# A helical minibinder against a DUF4258 protein from Sorangium cellulosum

The starting design was a 76-residue minibinder that laid two helices and an N-terminal loop against its target, a DUF4258 domain-containing protein from Sorangium cellulosum.

Target sequence: MAAVLAEPLAPPAAKALILDTLANGEVTFSNHALDEMSKEDPDITEEEVFAVLRGGIVEPAEFRSGSWRYRVRAMGVYVVIAFRSEIRVKVVTAWRVRR

Starting binder sequence: QPRRYYYTEEELAEIEEYLREQLERNERELRRLEAAGASEEEIEEARRRVRNGREINEGILRRGRENLERQRREQQ

Here is the predicted structure of the unmutated complex.
């Protein structure tokens, strides 16, 4: 039986769980995330999102639309995720920092 | 969907540090509530957070070690 996540997680714990999910779990993308990624120039790829999640800095959680959301940033890209379980992460959106 | 992302030793060490920091935060909050004379309900909830955190952390670390061991076997 999987443990229930006690959200919100502090950034270090959220980072650890993100890394665990990348290595041992499942990452899915919402239709909204895929749409937003394709609007960027150049497009943000799933590979790029994985790199941001792996190497990026996790910001404090925010509660939005009925769930806790975590923003992760690296390489001029922001990625927002929500945990669906201890082993599942959903990418909610992603975008490039504009200059 | 990626199923074969392999940790480096450095990444697992970072994960261990992150997990330790979270547990320390939960433990400090429990100690603060006990010192402040918080209700039995508040204290028991804080205790549950510490226990649940330890259980989740143990799972993450176990899977992390298995991940590294699998990588090493596949490189032979």
């Amino acid at each position: 039986m999987a443990a229930v996540l006690a959200e919100p997680l502090a950034p270090p714990a959220a980072k650890a769980l993100i890394l665990d999910t990348l290595a041992n779990g499942e990452v899915t993308f919402s239709n909204h995330a895929l749409d937003e990624m394709s609007k960027e120039d150049p497009d943000i790829t799933e590979e790029e999102v994985f790199a941001v999640l792996r190497g990026g800095i996790v910001e404090p959680a925010e509660f939005r639309s009925g769930s806790w959301r975590y923003r992760v940033r690296a390489m001029g890209v922001y990625v927002v995720i929500a945990f669906r379980s201890e082993i599942r992460v959903k990418v909610v959106t992603a975008w490039r920092v504009r200059r | 969907q990626p199923r074969r992302y392999y940790y480096t030793e450095e990444e697992l060490a970072e994960i261990e540090e992150y997990l330790r920091e979270q547990l320390e935060r939960n433990e400090r909050e429990l100690r603060r509530l006990e010192a402040a004379g918080a209700s039995e309900e508040e204290i028991e909830e804080a205790r549950r957070r510490v226990r649940n955190g330890r259980e989740i952390n143990e799972g993450i670390l176990r899977r992390g070690r298995e991940n590294l061991e699998r990588q090493r076997r596949e490189q032979q």

The binder's Tyr5 and Tyr7, in the loop, lay against target Leu19, Leu22 and Ala23. From the first helix, Ile15, Tyr18 and Leu19 gathered around target Ala16, while Glu11 formed a salt bridge with target Arg54. The second helix ran along the target's N-terminal loop and brought Arg63 into a salt bridge with target Asp20.

All structures and effects described here were computed from a model and remain unverified by measurement. Each mutant was compared with the baseline, the best design up to that point.

## p.Tyr7Ile and p.Tyr18Phe

Following p.Tyr7Ile and p.Tyr18Phe, the target was predicted to be bound less well than by the baseline. Binder Tyr7 had hydrogen-bonded to the backbone of target Leu19 and Asp20, and Tyr18 had rested on target Pro12, Lys15 and Ala16. The mutant could not be placed reliably. Both mutations removed a hydroxyl, but their effects could not be separated.

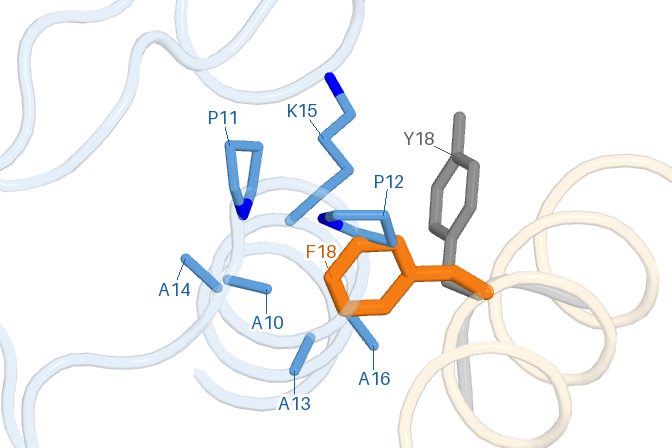
p.Tyr18Phe laid onto the baseline pose near target Pro12, Lys15 and Ala16, with the old side chain gray, the new one orange and target residues blue. The close-ups each come from a single predicted structure, whose polar contacts are dashed; the text goes by what most predictions agree on, which may be fewer bonds.

## p.Tyr18Gln

Against the baseline, p.Tyr18Gln gave far stronger predicted binding. The glutamine only grazed target Pro12, giving up most of the ring's packing. Elsewhere, binder Arg3 and Arg49 gained hydrogen bonds to the backbone of target Ala23 and Pro8, respectively, while Gln22 traded its hydrogen bond to target Ala10 for packing. Removing the bulky ring may have let the binder settle differently. This mutant became the baseline.

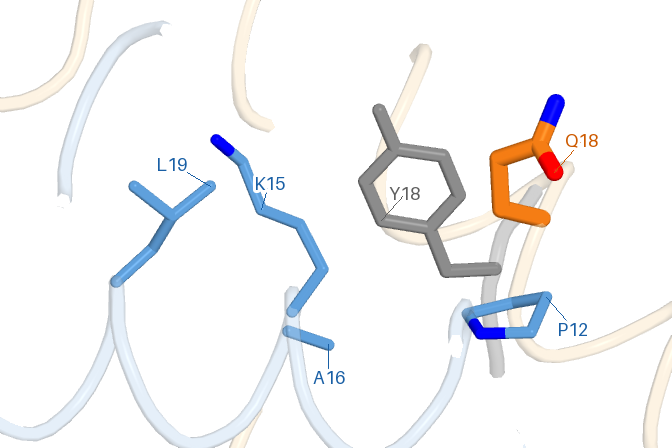
p.Tyr18Gln beside target Pro12, Lys15, Ala16 and Leu19.

## p.Asn52Glu

The p.Asn52Glu mutant appeared, in the model, to bind less strongly than the baseline. Asn52, in the second helix, had hydrogen-bonded to the backbone of target Val4 and Ala6. Glutamate kept only the packing on Ala6, probably because a carboxylate cannot donate hydrogen bonds and the longer side chain fitted poorly.

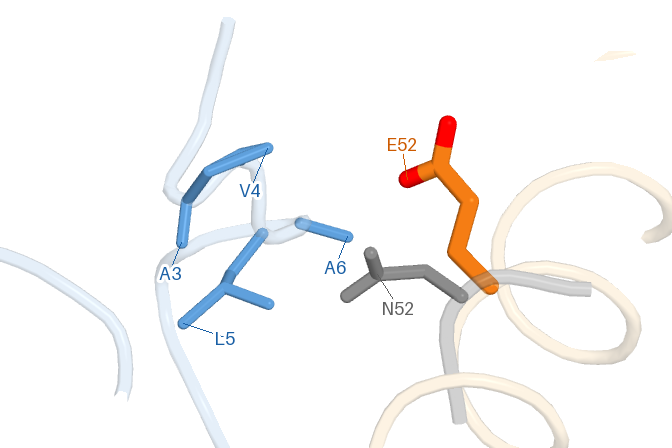
p.Asn52Glu beside target Val4, Leu5 and Ala6.

## p.Gly59Glu

With p.Gly59Glu, the design was predicted to be a far poorer binder than the baseline. Gly59, in the second helix, had just brushed target Glu86, and the mutant found no dependable pose. A new acidic side chain there plausibly brought both crowding and charge repulsion.

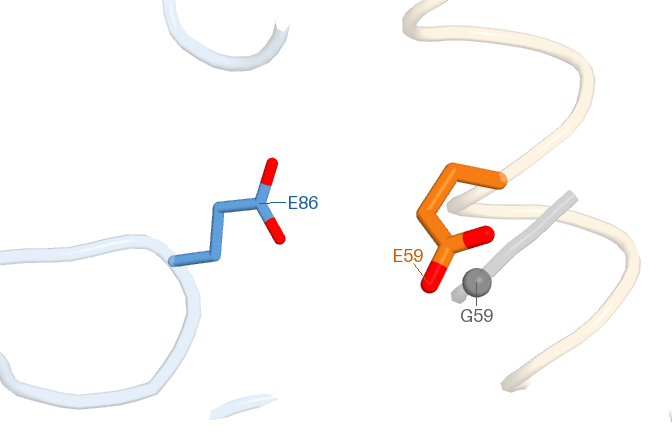
p.Gly59Glu near target Glu86.

## p.Asn52Ser

After p.Asn52Ser, the target was expected to be bound better than by the baseline. Serine preserved the hydrogen bonds to the backbone of target Val4 and Ala6, along with the packing on Ala6. Binder Pro2 now reached target Phe50, and Arg4 took over from Arg3 in bonding to target Ala23. Given the glutamate result, a short side chain able to donate a hydrogen bond seemed to suit this close approach. The mutation was carried forward.

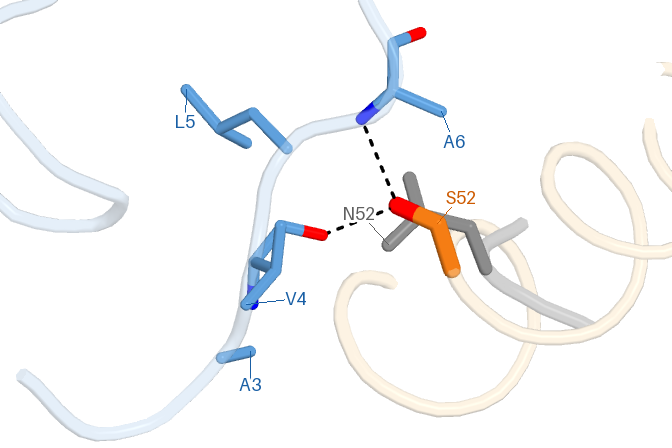
p.Asn52Ser beside target Val4, Leu5 and Ala6.

## p.Glu24Arg

For p.Glu24Arg, predicted binding was equivalent to the baseline's. Neither side chain at this first-helix position made lasting contact with the target, which probably explains why reversing the charge mattered so little. Glu24 stayed.

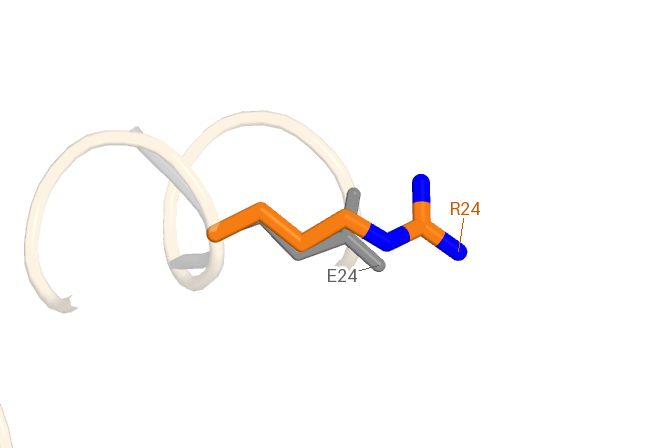
p.Glu24Arg, with no target residue close enough to be drawn.

## p.Ile15Leu

The model suggested that the p.Ile15Leu mutant bound less strongly than the baseline. Binder Ile15 had packed against target Ala16 and Leu19, whereas leucine reached only Ala16. The two isomers are similarly hydrophobic, so the position of the branch was probably what mattered.

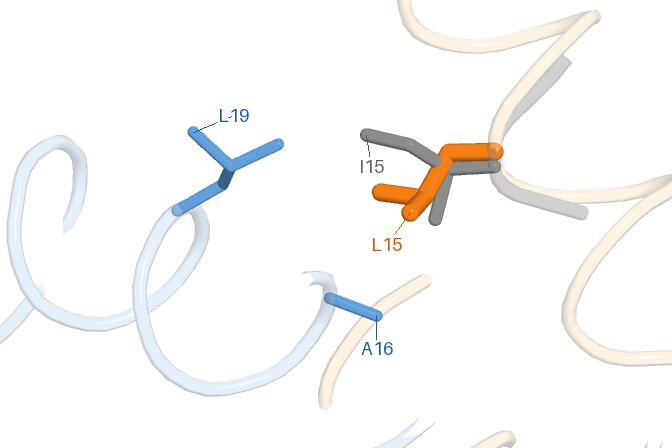
p.Ile15Leu beside target Ala16 and Leu19.

## p.Leu19Met

Introducing p.Leu19Met gave a poorer predicted binder than the baseline. Binder Leu19, in the first helix, had rested on target Ala16, and methionine touched Ala13 as well. The contacts did not explain the loss, though a more flexible side chain may cost more to hold in place.

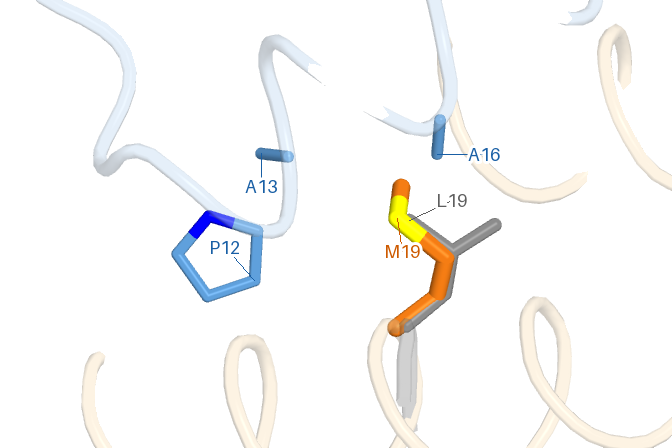
p.Leu19Met beside target Pro12, Ala13 and Ala16.

## p.Glu11Arg and p.Ile56Val

Following p.Glu11Arg and p.Ile56Val, the target was predicted to be bound better than by the baseline. Binder Glu11 had by now only a glancing contact with target Arg54, and the arginine lightly touched target Lys15 and Leu19 instead. In the second helix, Val56 kept the isoleucine's packing on target Leu5 but lost Ala3 and Glu86.

Binder Arg4 meanwhile gave up its bond to target Ala23, formed a main-chain hydrogen bond with Leu22, and packed on Leu22 and Phe50, replacing binder Pro2 at the latter. This reseating of the loop may have supplied the gain, but neither mutation could be credited alone. Both entered the baseline.

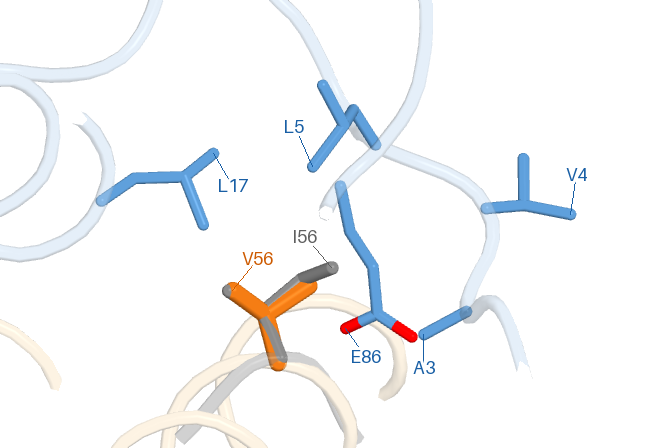
p.Ile56Val beside target Ala3, Leu5, Leu17 and Glu86.

## p.Glu55Gln

Compared with the baseline, p.Glu55Gln left predicted binding about the same. Glu55, in the second helix, had skimmed target Ala3, and glutamine skimmed Ala3 and Val4. Charge seemed unimportant at so marginal a contact, and the mutation was not kept.

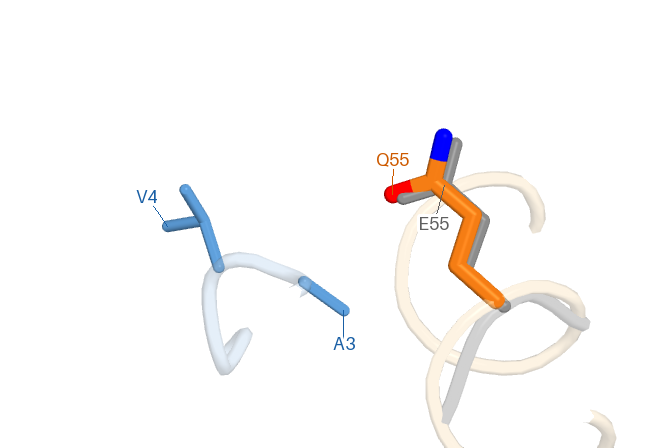
p.Glu55Gln near target Ala3 and Val4.

## p.Leu19Ile and p.Arg63Glu

The mutant carrying p.Leu19Ile and p.Arg63Glu was computed to bind far less strongly than the baseline. Binder Leu19 now covered target Ala13 and Ala16, while Arg63 formed salt bridges with target Asp20 and Glu86 and leaned on Asn24. No reliable pose emerged for the mutant. Placing a carboxylate between acidic residues was a likely cause, although the isoleucine could also have contributed.

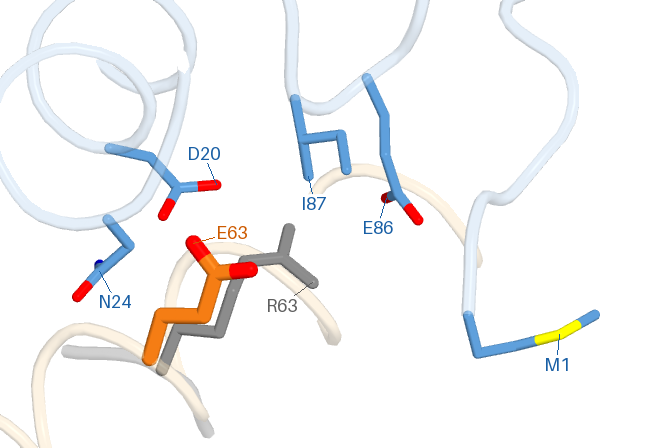
p.Arg63Glu laid onto the baseline pose near target Asp20, Asn24 and Glu86.

## p.Asn57Pro and p.Gly59Gln

Together, p.Asn57Pro and p.Gly59Gln made a far poorer predicted binder than the baseline. Neither original residue touched the target consistently in this baseline, yet the mutant's placement became uncertain. Proline may have disrupted the second helix, and glutamine may have crowded the space left by glycine. Either could have been responsible.

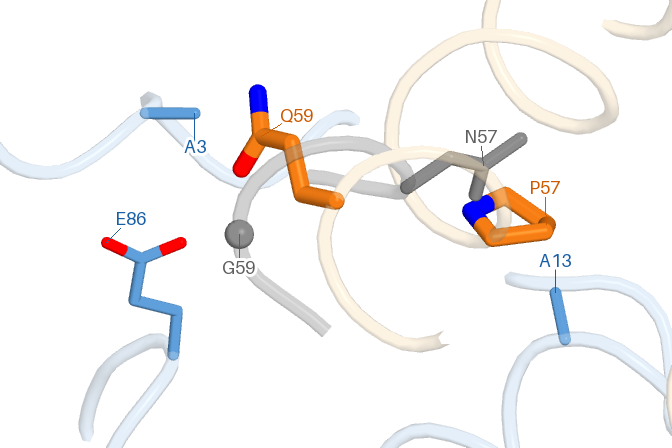
p.Asn57Pro and p.Gly59Gln with target Ala3, Ala13 and Glu86.

## p.Arg63His

After p.Arg63His, the target was expected to be bound far worse than by the baseline. With this mutation alone, the model no longer settled on a pose. Histidine is shorter than arginine and mostly uncharged at neutral pH, so it probably could not sustain the salt bridges to target Asp20 and Glu86.

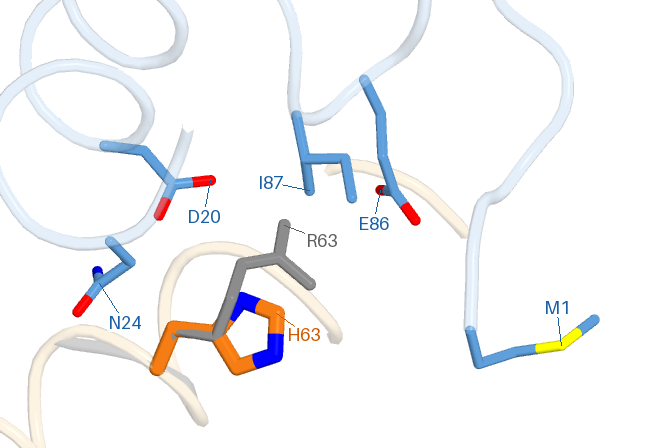
p.Arg63His laid onto the baseline pose near target Asp20, Asn24 and Glu86.

## p.Tyr7Val

Relative to the baseline, p.Tyr7Val gave far weaker predicted binding. Binder Tyr7 had packed on target Ala23, which valine scarcely reached. Binder Arg4 also lost its hold on target Leu22 and its backbone hydrogen bond to Arg54, and binder Arg11 came close to the like-charged target Lys15. The ring therefore seemed to help position the whole loop, consistent with the earlier mutant containing Ile7.

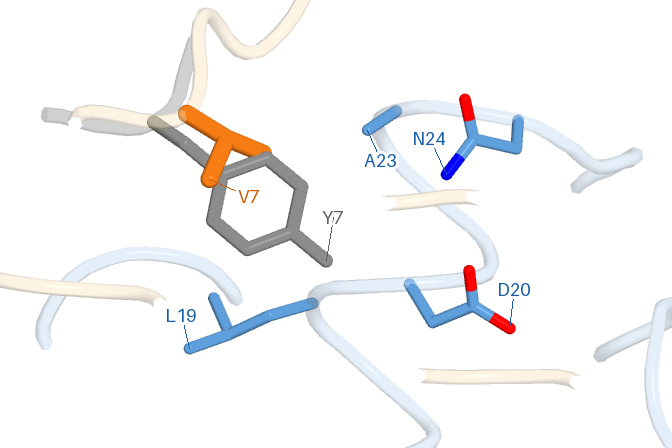
p.Tyr7Val beside target Leu19, Asp20, Ala23 and Asn24.

## p.Leu19Ile

On its own, p.Leu19Ile appeared in the model to bind the target less strongly than the baseline. Leucine had packed on target Ala13 and Ala16, but isoleucine only brushed Ala16, and a new contact between binder Arg63 and target Ile87 did not compensate. As with methionine, the shape seemed less suited to this alanine patch. The milder loss here suggested that p.Arg63Glu had added to the earlier double mutant's decline.

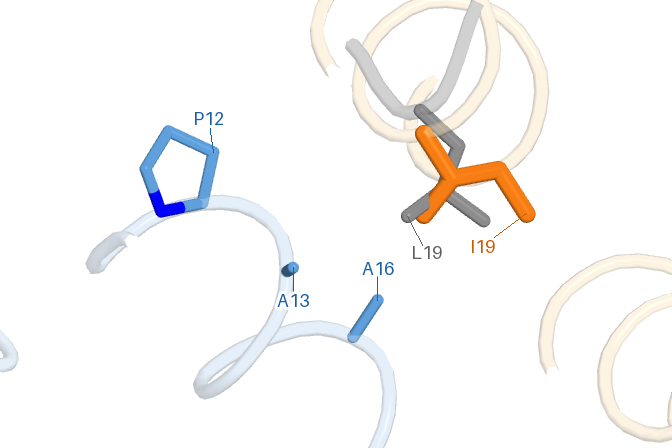
p.Leu19Ile beside target Pro12, Ala13 and Ala16.

## p.Arg11Leu

With p.Arg11Leu, the design was predicted to be a poorer binder than the baseline. Leucine lost the arginine's light contacts with target Lys15 and Leu19. Binder Arg63 gained packing on target Asp20 and Ile87, but Arg4 came away from target Leu22 and Phe50. Those Arg4 contacts had appeared when Arg11 was introduced, so position 11 may have acted indirectly through the loop.

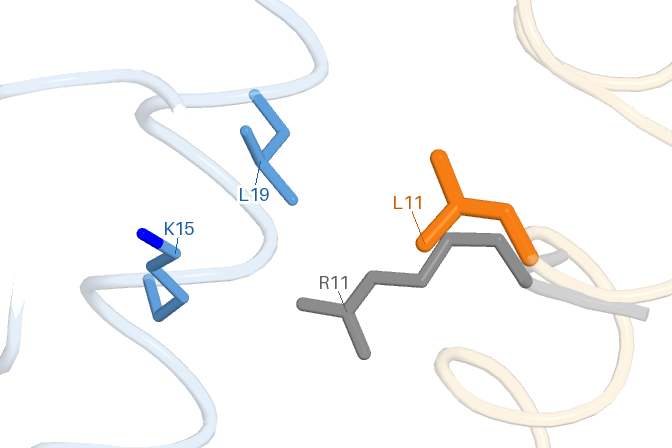
p.Arg11Leu near target Lys15 and Leu19.

## p.Tyr7Lys and p.Arg63Leu

Following p.Tyr7Lys and p.Arg63Leu, the target was predicted to be bound far worse than by the baseline. The mutant lacked both the ring that covered target Ala23 and the charge that paired with target Asp20 and Glu86, and it had no trustworthy pose. Both positions had already proved sensitive in single mutants, so either change might have sufficed.

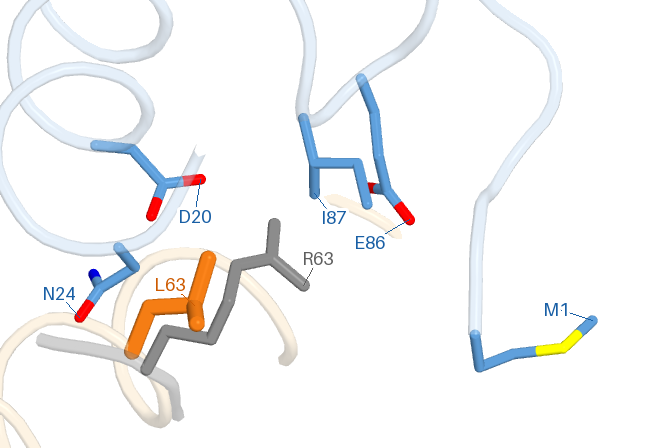
p.Arg63Leu laid onto the baseline pose near target Asp20, Asn24 and Glu86.

## The resulting design

The best design carried p.Glu11Arg, p.Tyr18Gln, p.Asn52Ser and p.Ile56Val. It was predicted to bind far better than the starting design, with a confidently modelled interface.

Final binder sequence: QPRRYYYTEERLAEIEEQLREQLERNERELRRLEAAGASEEEIEEARRRVRSGREVNEGILRRGRENLERQRREQQ

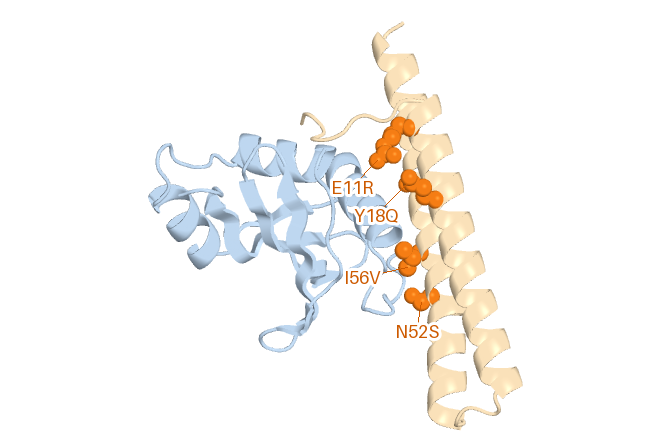
The whole final complex, with the target pale blue, the binder pale orange and the side chains that differ from the start shown as orange spheres.

## What the target asked of a binder

The predictions favored a long, positively charged side chain at binder position 63, where arginine bridged target Asp20 and Glu86. Along the target's N-terminal loop, they favored a small hydrogen-bond donor at position 52, with serine engaging the backbone of Val4 and Ala6. Binder Arg49 also bonded to that loop's backbone, and Val56 covered target Leu5.

On the target's Ala13-to-Asn24 helical face, the model preferred closely fitting nonpolar groups: isoleucine at binder position 15, leucine at 19 and the tyrosine ring at 7. Arginine at position 11 did better than leucine, perhaps by helping binder Arg4 sit on target Leu22 and Phe50. Binder Tyr5 and Ile60 also packed on this face, though neither was varied.

The predictions argued against an acidic residue at binder position 52, replacing Gly59 or Arg63, shrinking Tyr7, and assuming that similar hydrophobic residues were interchangeable. Proline within the second helix was suspect, though never tested alone. Positions 24 and 55 tolerated the charge changes tried. More packing was not always favored, since the largest predicted gain came from replacing Tyr18 with a glutamine that hardly met the target.